Editing a minibinder against the kinase BtrW

The target was the bacterial serine/threonine-protein kinase BtrW.

Target sequence: MKSGENLIVKIKNDIGAIAELREKVGAFCAANKMPLKSVNNVKLAVDEILTNVISYAFKDRDTHEIIVRAGLSQSFLHIEIEDDGWQFNPLRLPEPDIEKPLEERQIGGLGVYLVRKIMDGVEYRRENEKNILIMKKNIAIMQ

Starting minibinder sequence: SLIKDIEELEKKLKEFGVSEDVKEKIYEKLYAVISDSDNPDFAIEYIMEAKKILEKEYNKRKKKKKKKSKKDKELFLEIRQILIRIELILLKK

Here is the predicted structure of the unmutated complex.
Amino acid sequence: MKSGENLIVKIKNDIGAIAELREKVGAFCAANKMPLKSVNNVKLAVDEILTNVISYAFKDRDTHEIIVRAGLSQSFLHIEIEDDGWQFNPLRLPEPDIEKPLEERQIGGLGVYLVRKIMDGVEYRRENEKNILIMKKNIAIMQ
Amino acid sequence: SLIKDIEELEKKLKEFGVSEDVKEKIYEKLYAVISDSDNPDFAIEYIMEAKKILEKEYNKRKKKKKKKSKKDKELFLEIRQILIRIELILLKK
Repeated sequence: MKSGENLIVKIKNDIGAIAELREKVGAFCAANKMPLKSVNNVKLAVDEILTNVISYAFKDRDTHEIIVRAGLSQSFLHIEIEDDGWQFNPLRLPEPDIEKPLEERQIGGLGVYLVRKIMDGVEYRRENEKNILIMKKNIAIMQ
Repeated sequence: SLIKDIEELEKKLKEFGVSEDVKEKIYEKLYAVISDSDNPDFAIEYIMEAKKILEKEYNKRKKKKKKKSKKDKELFLEIRQILIRIELILLKK
């Protein structure tokens, strides 16, 4: 059984940190021979989850740390996003009506809808005063 | 439509008040999306570059004001929702 390389990146709870992290995850995926479409899908998913976490999970003005872990196991890419913010599960947001004009939709739900469309599994848990969001992407079909 | 979404984005960018230089950089990426819309994997990369430019601009404003602006955050998130809608159009291809 072959182990993949692991990525662990820590960022501040700051919108300005998302782009660098998104690119690090993308580079990890590309270095592991994922096709461009899959790399872009993973970058999109990480981008949306981090934006939601930073936008909604922190109620104070303090600096907090977000830990992003990525790894390959068998035929799946696994991504874990951990924060120490307020209990917040973005997967419970209502599914948006994407046929409606933007002005009529709830803000924030479209990103989760995108993530569910492009990832093969998404789950949330609250552990030890941490929010943990886990995503997975099947990479075996790309071969 | 892709053109309608780009027009709506332009209106929101004006409301957000980005400098002309920042606006031109974002438009350059969006025109590349239109040009490459038949190659969605490449077009999505241009949208990610536009997101990067927007994130950098938002962060500058946050630091300059010392306090969070509800209006700036709201506009930032609205502009991102338009970009996500464009991404969804491209992903259907």

All structures and binding effects described here were predicted by computation; none were measured.

Mutant 1. The E55L variant was predicted to bind far less strongly than the starting design, which served as the reference. In helix 3 of the binder, E55 had rested against target I15 and formed a salt bridge with target R22, close to the acidic D47. The mutant could not be placed reliably on the target. Leucine probably suited this charged patch poorly because it offered no polar interaction in return for the lost bridge.

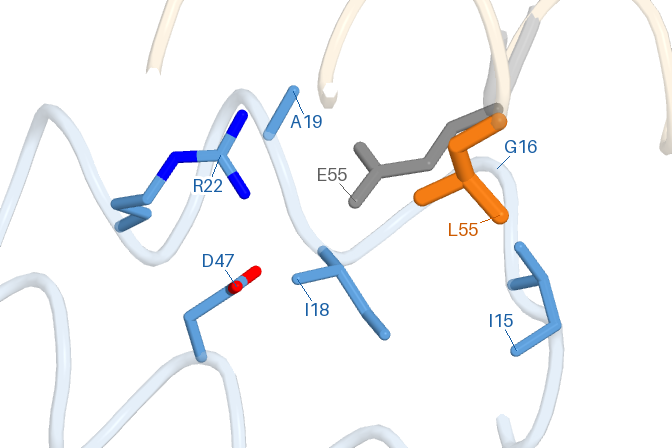
E55L laid onto the earlier design's pose near target I15, R22 and D47, with the old side chain gray, the new one orange and target residues blue. The close-ups each come from a single predicted structure, whose polar contacts are dashed; a bond that most other predictions lack is treated as absent in the text.

Mutant 2. The predicted outcome for E55R, compared with the reference, was a large loss, and no dependable binding geometry emerged. Arginine might have paired with target D47, but it also put a positive charge where glutamate had paired with target R22. That repulsion may have outweighed any benefit.

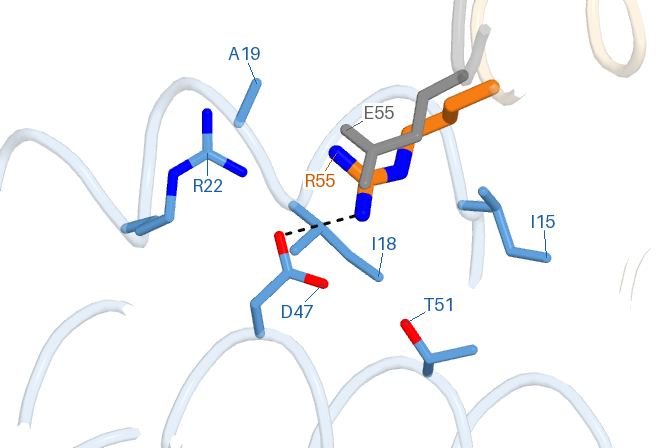
E55R beside target I15, R22, D47 and T51.

Mutant 3. Bearing E8K, E55I and E78D, the binder was expected to bind far less strongly, and its placement became uncertain. Binder E8 in helix 1 and E78 in helix 4 had only grazed target L102. Isoleucine at position 55, like leucine, could not pair with target R22 or D47, which made it a plausible cause, although the edits were not tested separately.

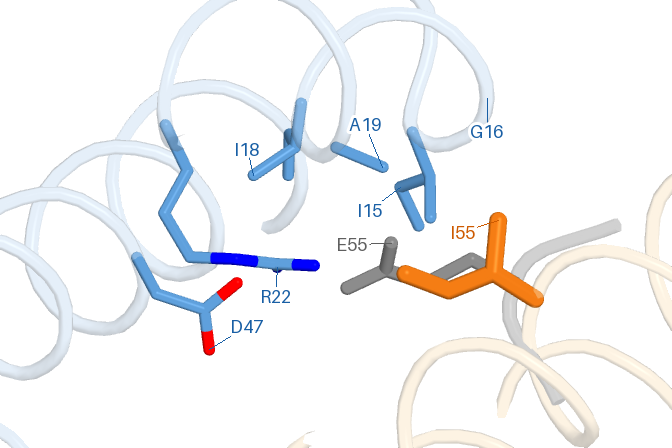
E55I with target I15, A19, R22 and D47.

Mutant 4. The binder bearing E78L, R80I and I84A, all in helix 4, fell far short of the reference in predicted binding. R80 had formed salt bridges with target D47 and E48 and a hydrogen bond with target T51. Binder I84 had lain against target E48 and L110, while E78 was peripheral. No trustworthy complex was obtained. Losing the arginine's polar network could have been costly, but this combination did not isolate it.

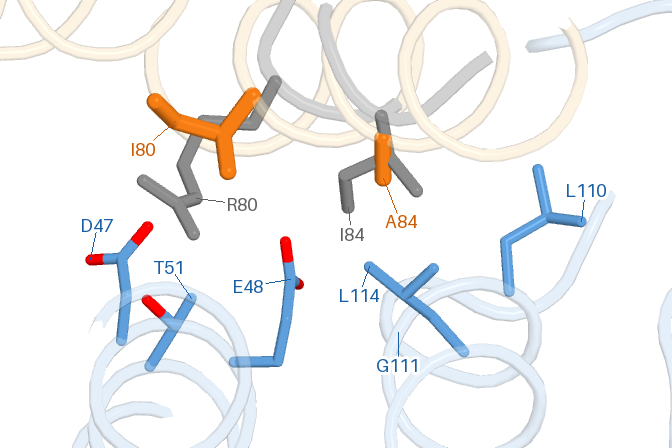
I84A and R80I among target D47, E48, T51 and L110.

Mutant 5. The variant with E55S, I82L and I84W was computed to bind less strongly than the reference. In helix 4, L82 made fuller contact with target L102. W84 exchanged target E48 and L110 for P96, I98, G111 and L114, and hydrogen-bonded to the G111 backbone. However, the short S55 lost the salt bridge to target R22, and binder R80 lost its bridge to target E48. The added packing apparently did not repay these losses.

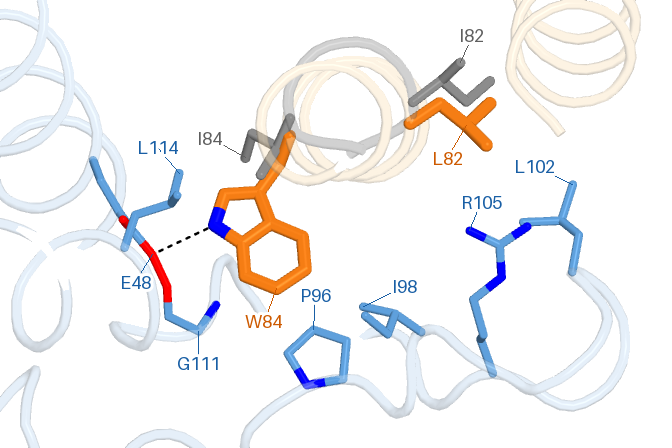
I84W and I82L with target P96, I98, L102, G111 and L114.

Mutant 6. For D41K, the computed result against the reference was a large loss. D41, in helix 3, had nestled against target L36 and K37, with a backbone hydrogen bond to target N40. The mutant had no reliable bound arrangement to inspect, but a lysine beside target K37 would plausibly have been repelled.

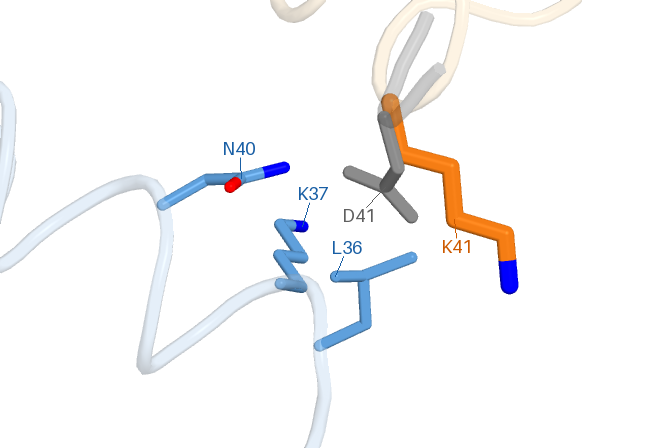
D41K next to target L36, K37 and N40.

Mutant 7. With the L88F edit, the binder was predicted to hold the target far more weakly. L88, in helix 4, had fitted against target Y113 and L114, whereas the mutant found no convincing fit. Phenylalanine kept the position hydrophobic, so the size or rigid shape of its ring was the likelier problem.

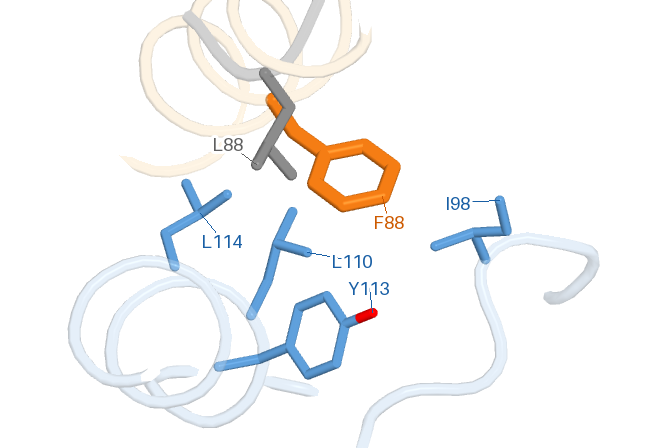
L88F facing target I98, L110, Y113 and L114.

Mutant 8. The binder bearing E8Y, K51N and K52D underperformed the reference in predicted binding. Y8 settled against target L102. In helix 3, N51 gave up the lysine's salt bridges to target D47 and E48, while D52 traded contact with target A19 for a bridge to R22, near the like charge of E23. Binder R85 gained hydrogen bonds to the target backbone, but binder D41 lost its bond to target N40. Poorer pairing with the target's acidic residues may have tipped the balance.

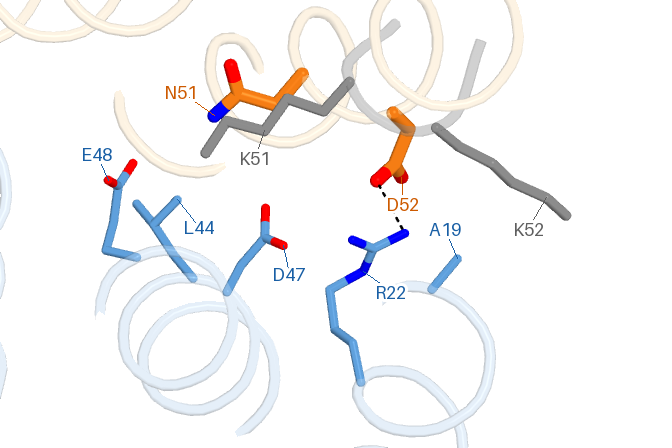
K51N and K52D near target A19, R22, D47 and E48.

Mutant 9. The L77V variant was modelled as binding far less strongly than the reference, with no well-defined position on the target. L77, in helix 4, had only brushed target T51, S55 and Y56, so its contacts did not explain so large an effect. Valine's lower tendency to form helices was one possible cause.

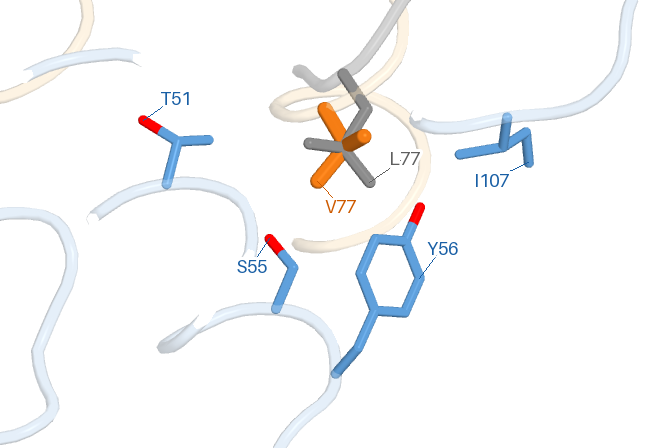
L77V alongside target T51, S55, Y56 and I107.

Mutant 10. The predicted outcome for I84A alone, relative to the reference, was a gain. Alanine kept the contact with target L110 and dropped the one with E48. Elsewhere, binder N59 gained a hydrogen bond to target D14, and binder E87 reached target L114. A small, helix-favoring residue may have let helix 4 sit more comfortably beside the charged E48. This also suggested that the other edits, or their combination with I84A, had harmed mutant 4. I84A was carried forward in the new reference.

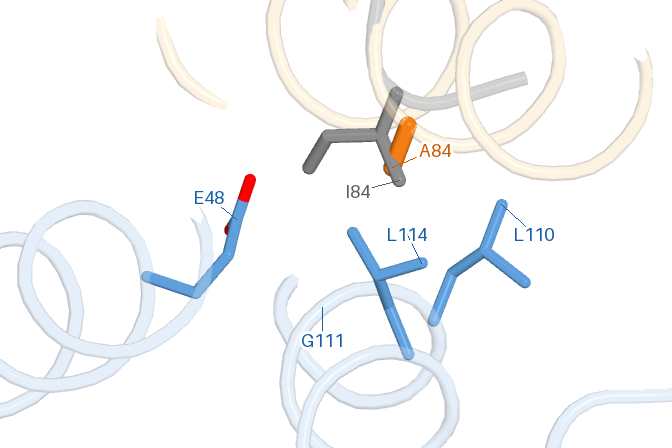
I84A with target E48, L110, G111 and L114.

Mutant 11. Bearing R80M, the binder was expected to bind far less strongly than the new reference. Methionine made no lasting contact where arginine had engaged target D47, E48 and T51. Helix 3 also lost contacts, including the backbone hydrogen bond from binder M48 to target R22. This single edit supported the inference that position 80 needed a positive, hydrogen-bonding side chain.

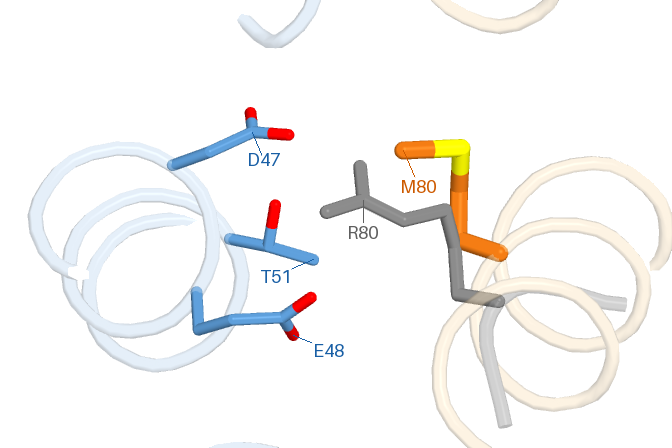
R80M opposite target D47, E48 and T51.

Mutant 12. The binder bearing K51E, K66Y and E78P trailed the reference by a wide margin in computed binding. E51 bridged to target R22, but lost the bridges to D47 and E48 and put a negative charge near D47. In the binder's loop, Y66 lost a backbone hydrogen bond to target R61, and in helix 4, P78 lost contact with target I107. Both the charge reversal and a proline within a helix could have contributed.

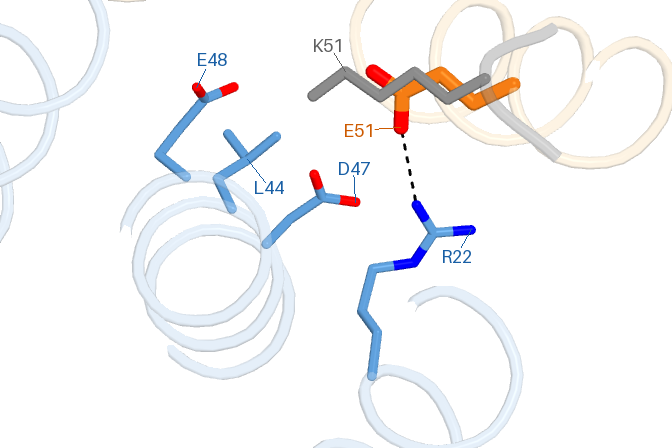
K51E among target R22, L44, D47 and E48.

Mutant 13. The M48K variant was predicted to bind far more weakly than the reference. M48, in helix 3, had lain across target N40, K43 and L44, with its backbone hydrogen-bonded to target R22. The mutant's binding mode was unresolved. Lysine probably fared badly because it brought a positive charge into a packing site flanked by target R22 and K43.

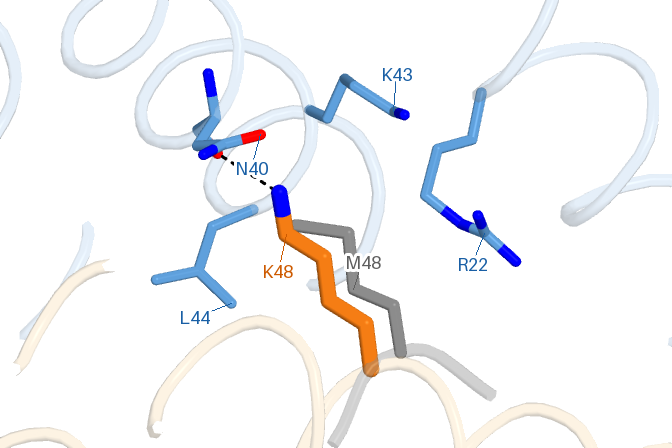
M48K with target R22, N40, K43 and L44.

Mutant 14. For Y58S, the modelled outcome against the reference was a loss. The tyrosine in helix 3 had covered target I15, whereas serine made no persistent contact. Farther along the helix, binder D41 and I44 lost interactions with target N40. A large side chain on I15 may therefore have helped to steady the whole helix.

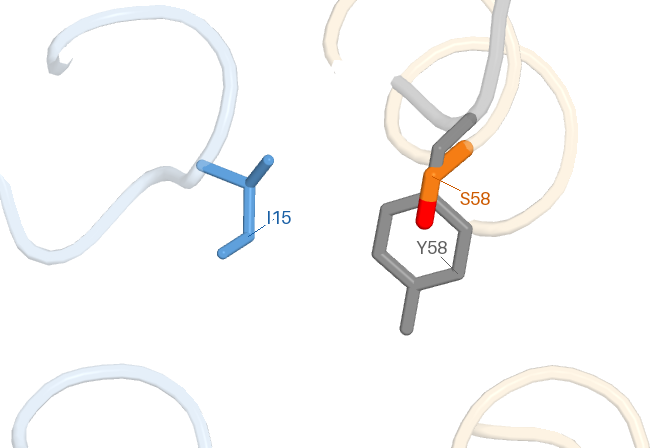
Y58S beside target I15.

Mutant 15. With the M48F edit, the binder was computed to bind more strongly. Phenylalanine preserved the backbone hydrogen bond to target R22 and the contacts with N40, K43 and L44, and it added packing against R22. Binder E45 also gained a hydrogen bond to target N40, while binder E55 and R85 reached target I18 and L110, respectively. A broad, uncharged ring seemed to fill this site better than methionine, without lysine's repulsion. M48F joined I84A in the reference.

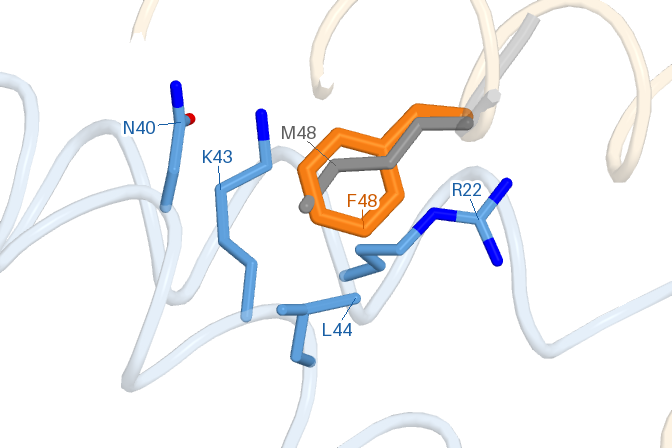
M48F with target R22, N40, K43 and L44.

Mutant 16. The binder bearing K51L, Y58E and K73R greatly underperformed the reference in predicted binding and yielded no credible complex. K51 had bridged to target D47 and E48, Y58 had covered target I15, and K73 in helix 4 had hydrogen-bonded to the backbone of target S55. Removing the charge at 51 and the ring at 58 echoed earlier losses, but no edit's share could be separated.

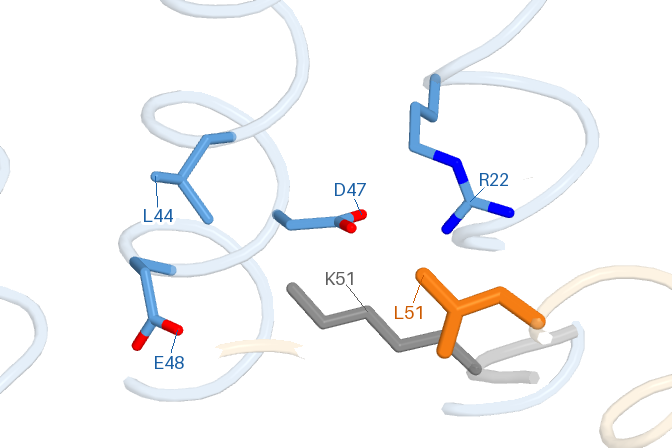
K51L near target R22, L44, D47 and E48.

Mutant 17. The variant with D5N, E55Y and N59E was predicted to bind more strongly than the reference. Y55 gave up the salt bridge to target R22, kept contact with I15 and I18, and replaced the charge conflict with D47 by packing and a hydrogen bond. The bridge was thus dispensable here, perhaps because tyrosine supplied both bulk and a neutral polar tip. Also in helix 3, E59 hydrogen-bonded to the backbone of target I15. It lay near the like charge of target D14, which gained a salt bridge with binder K63. N5, in helix 1, made no stable contact. The edits were carried forward together in the reference, and none could be credited alone.

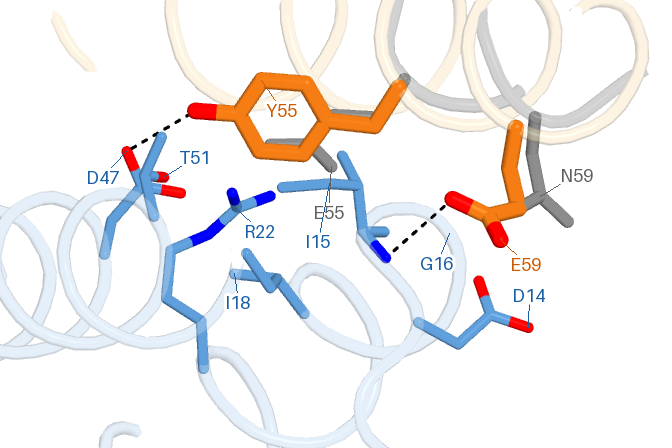
E55Y and N59E among target D14, I15, I18, R22 and D47.

Mutant 18. The computed outcome for E45D, compared with the reference, was a wash. E45, in helix 3, had only skimmed target L36 and N40. Aspartate formed a salt bridge with target K43, but binder F48 lost contact with target N40. These changes may have roughly cancelled, and the edit was not kept.

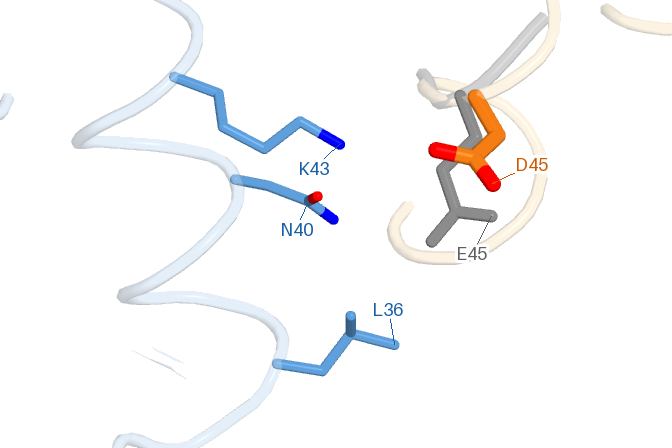
E45D next to target L36, N40 and K43.

Mutant 19. Bearing K67S, I82T and L88I, the binder was expected to bind with about unchanged strength. Loop residue S67 lost a marginal contact with target R61, and T82 let go of target L102. I88 retained target Y113 but not I98 or L114. These contacts apparently mattered little or were offset, for instance by binder E59 newly resting on target I15. The reference stayed as it was.

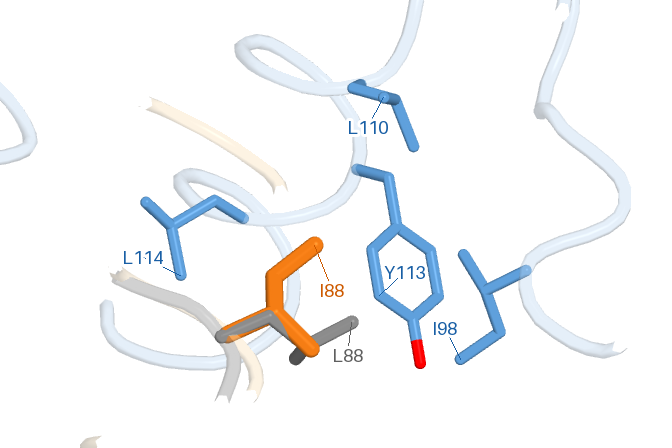
L88I facing target I98, L110, Y113 and L114.

The best design overall was mutant 17, which carried D5N, M48F, E55Y, N59E and I84A. It was predicted to bind far better than the starting design, and its interface was modelled with confidence.

Final sequence: SLIKNIEELEKKLKEFGVSEDVKEKIYEKLYAVISDSDNPDFAIEYIFEAKKILYKEYEKRKKKKKKKSKKDKELFLEIRQILARIELILLKK

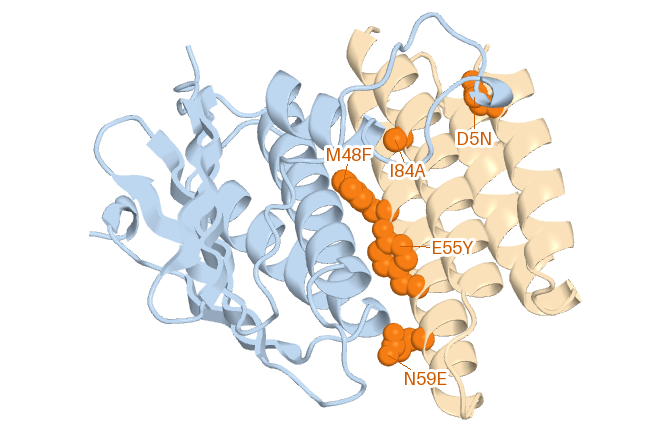
The whole final complex, with the target pale blue, the binder pale orange and the side chains that differ from the start shown as orange spheres.

The predictions favored a binder that met BtrW with helices 3 and 4 and answered the target's acidic D47 and E48 with positive charge. Arginine at binder position 80 had the clearest support, and lysine at 51 was supported only by combined edits. Around this polar center, they favored aromatic side chains on helix 3: phenylalanine at 48 against target R22, N40, K43 and L44, and tyrosine at 58 on target I15. Tyrosine at 55, spanning target I15, I18 and D47, was favored in company with binder E59 and N5. On helix 4, they preferred a small alanine at 84 beside target L110, leucine over valine at 77, and an aliphatic residue at 88 against target Y113.

The predictions disfavored positive charge at binder positions 41, 48 and 55, near target K37, K43 and R22, and preferred to keep aspartate at 41. They also weighed against a purely aliphatic side chain at 55, serine at 58, phenylalanine at 88, and every mutant that removed the positive charge at 51 or 80.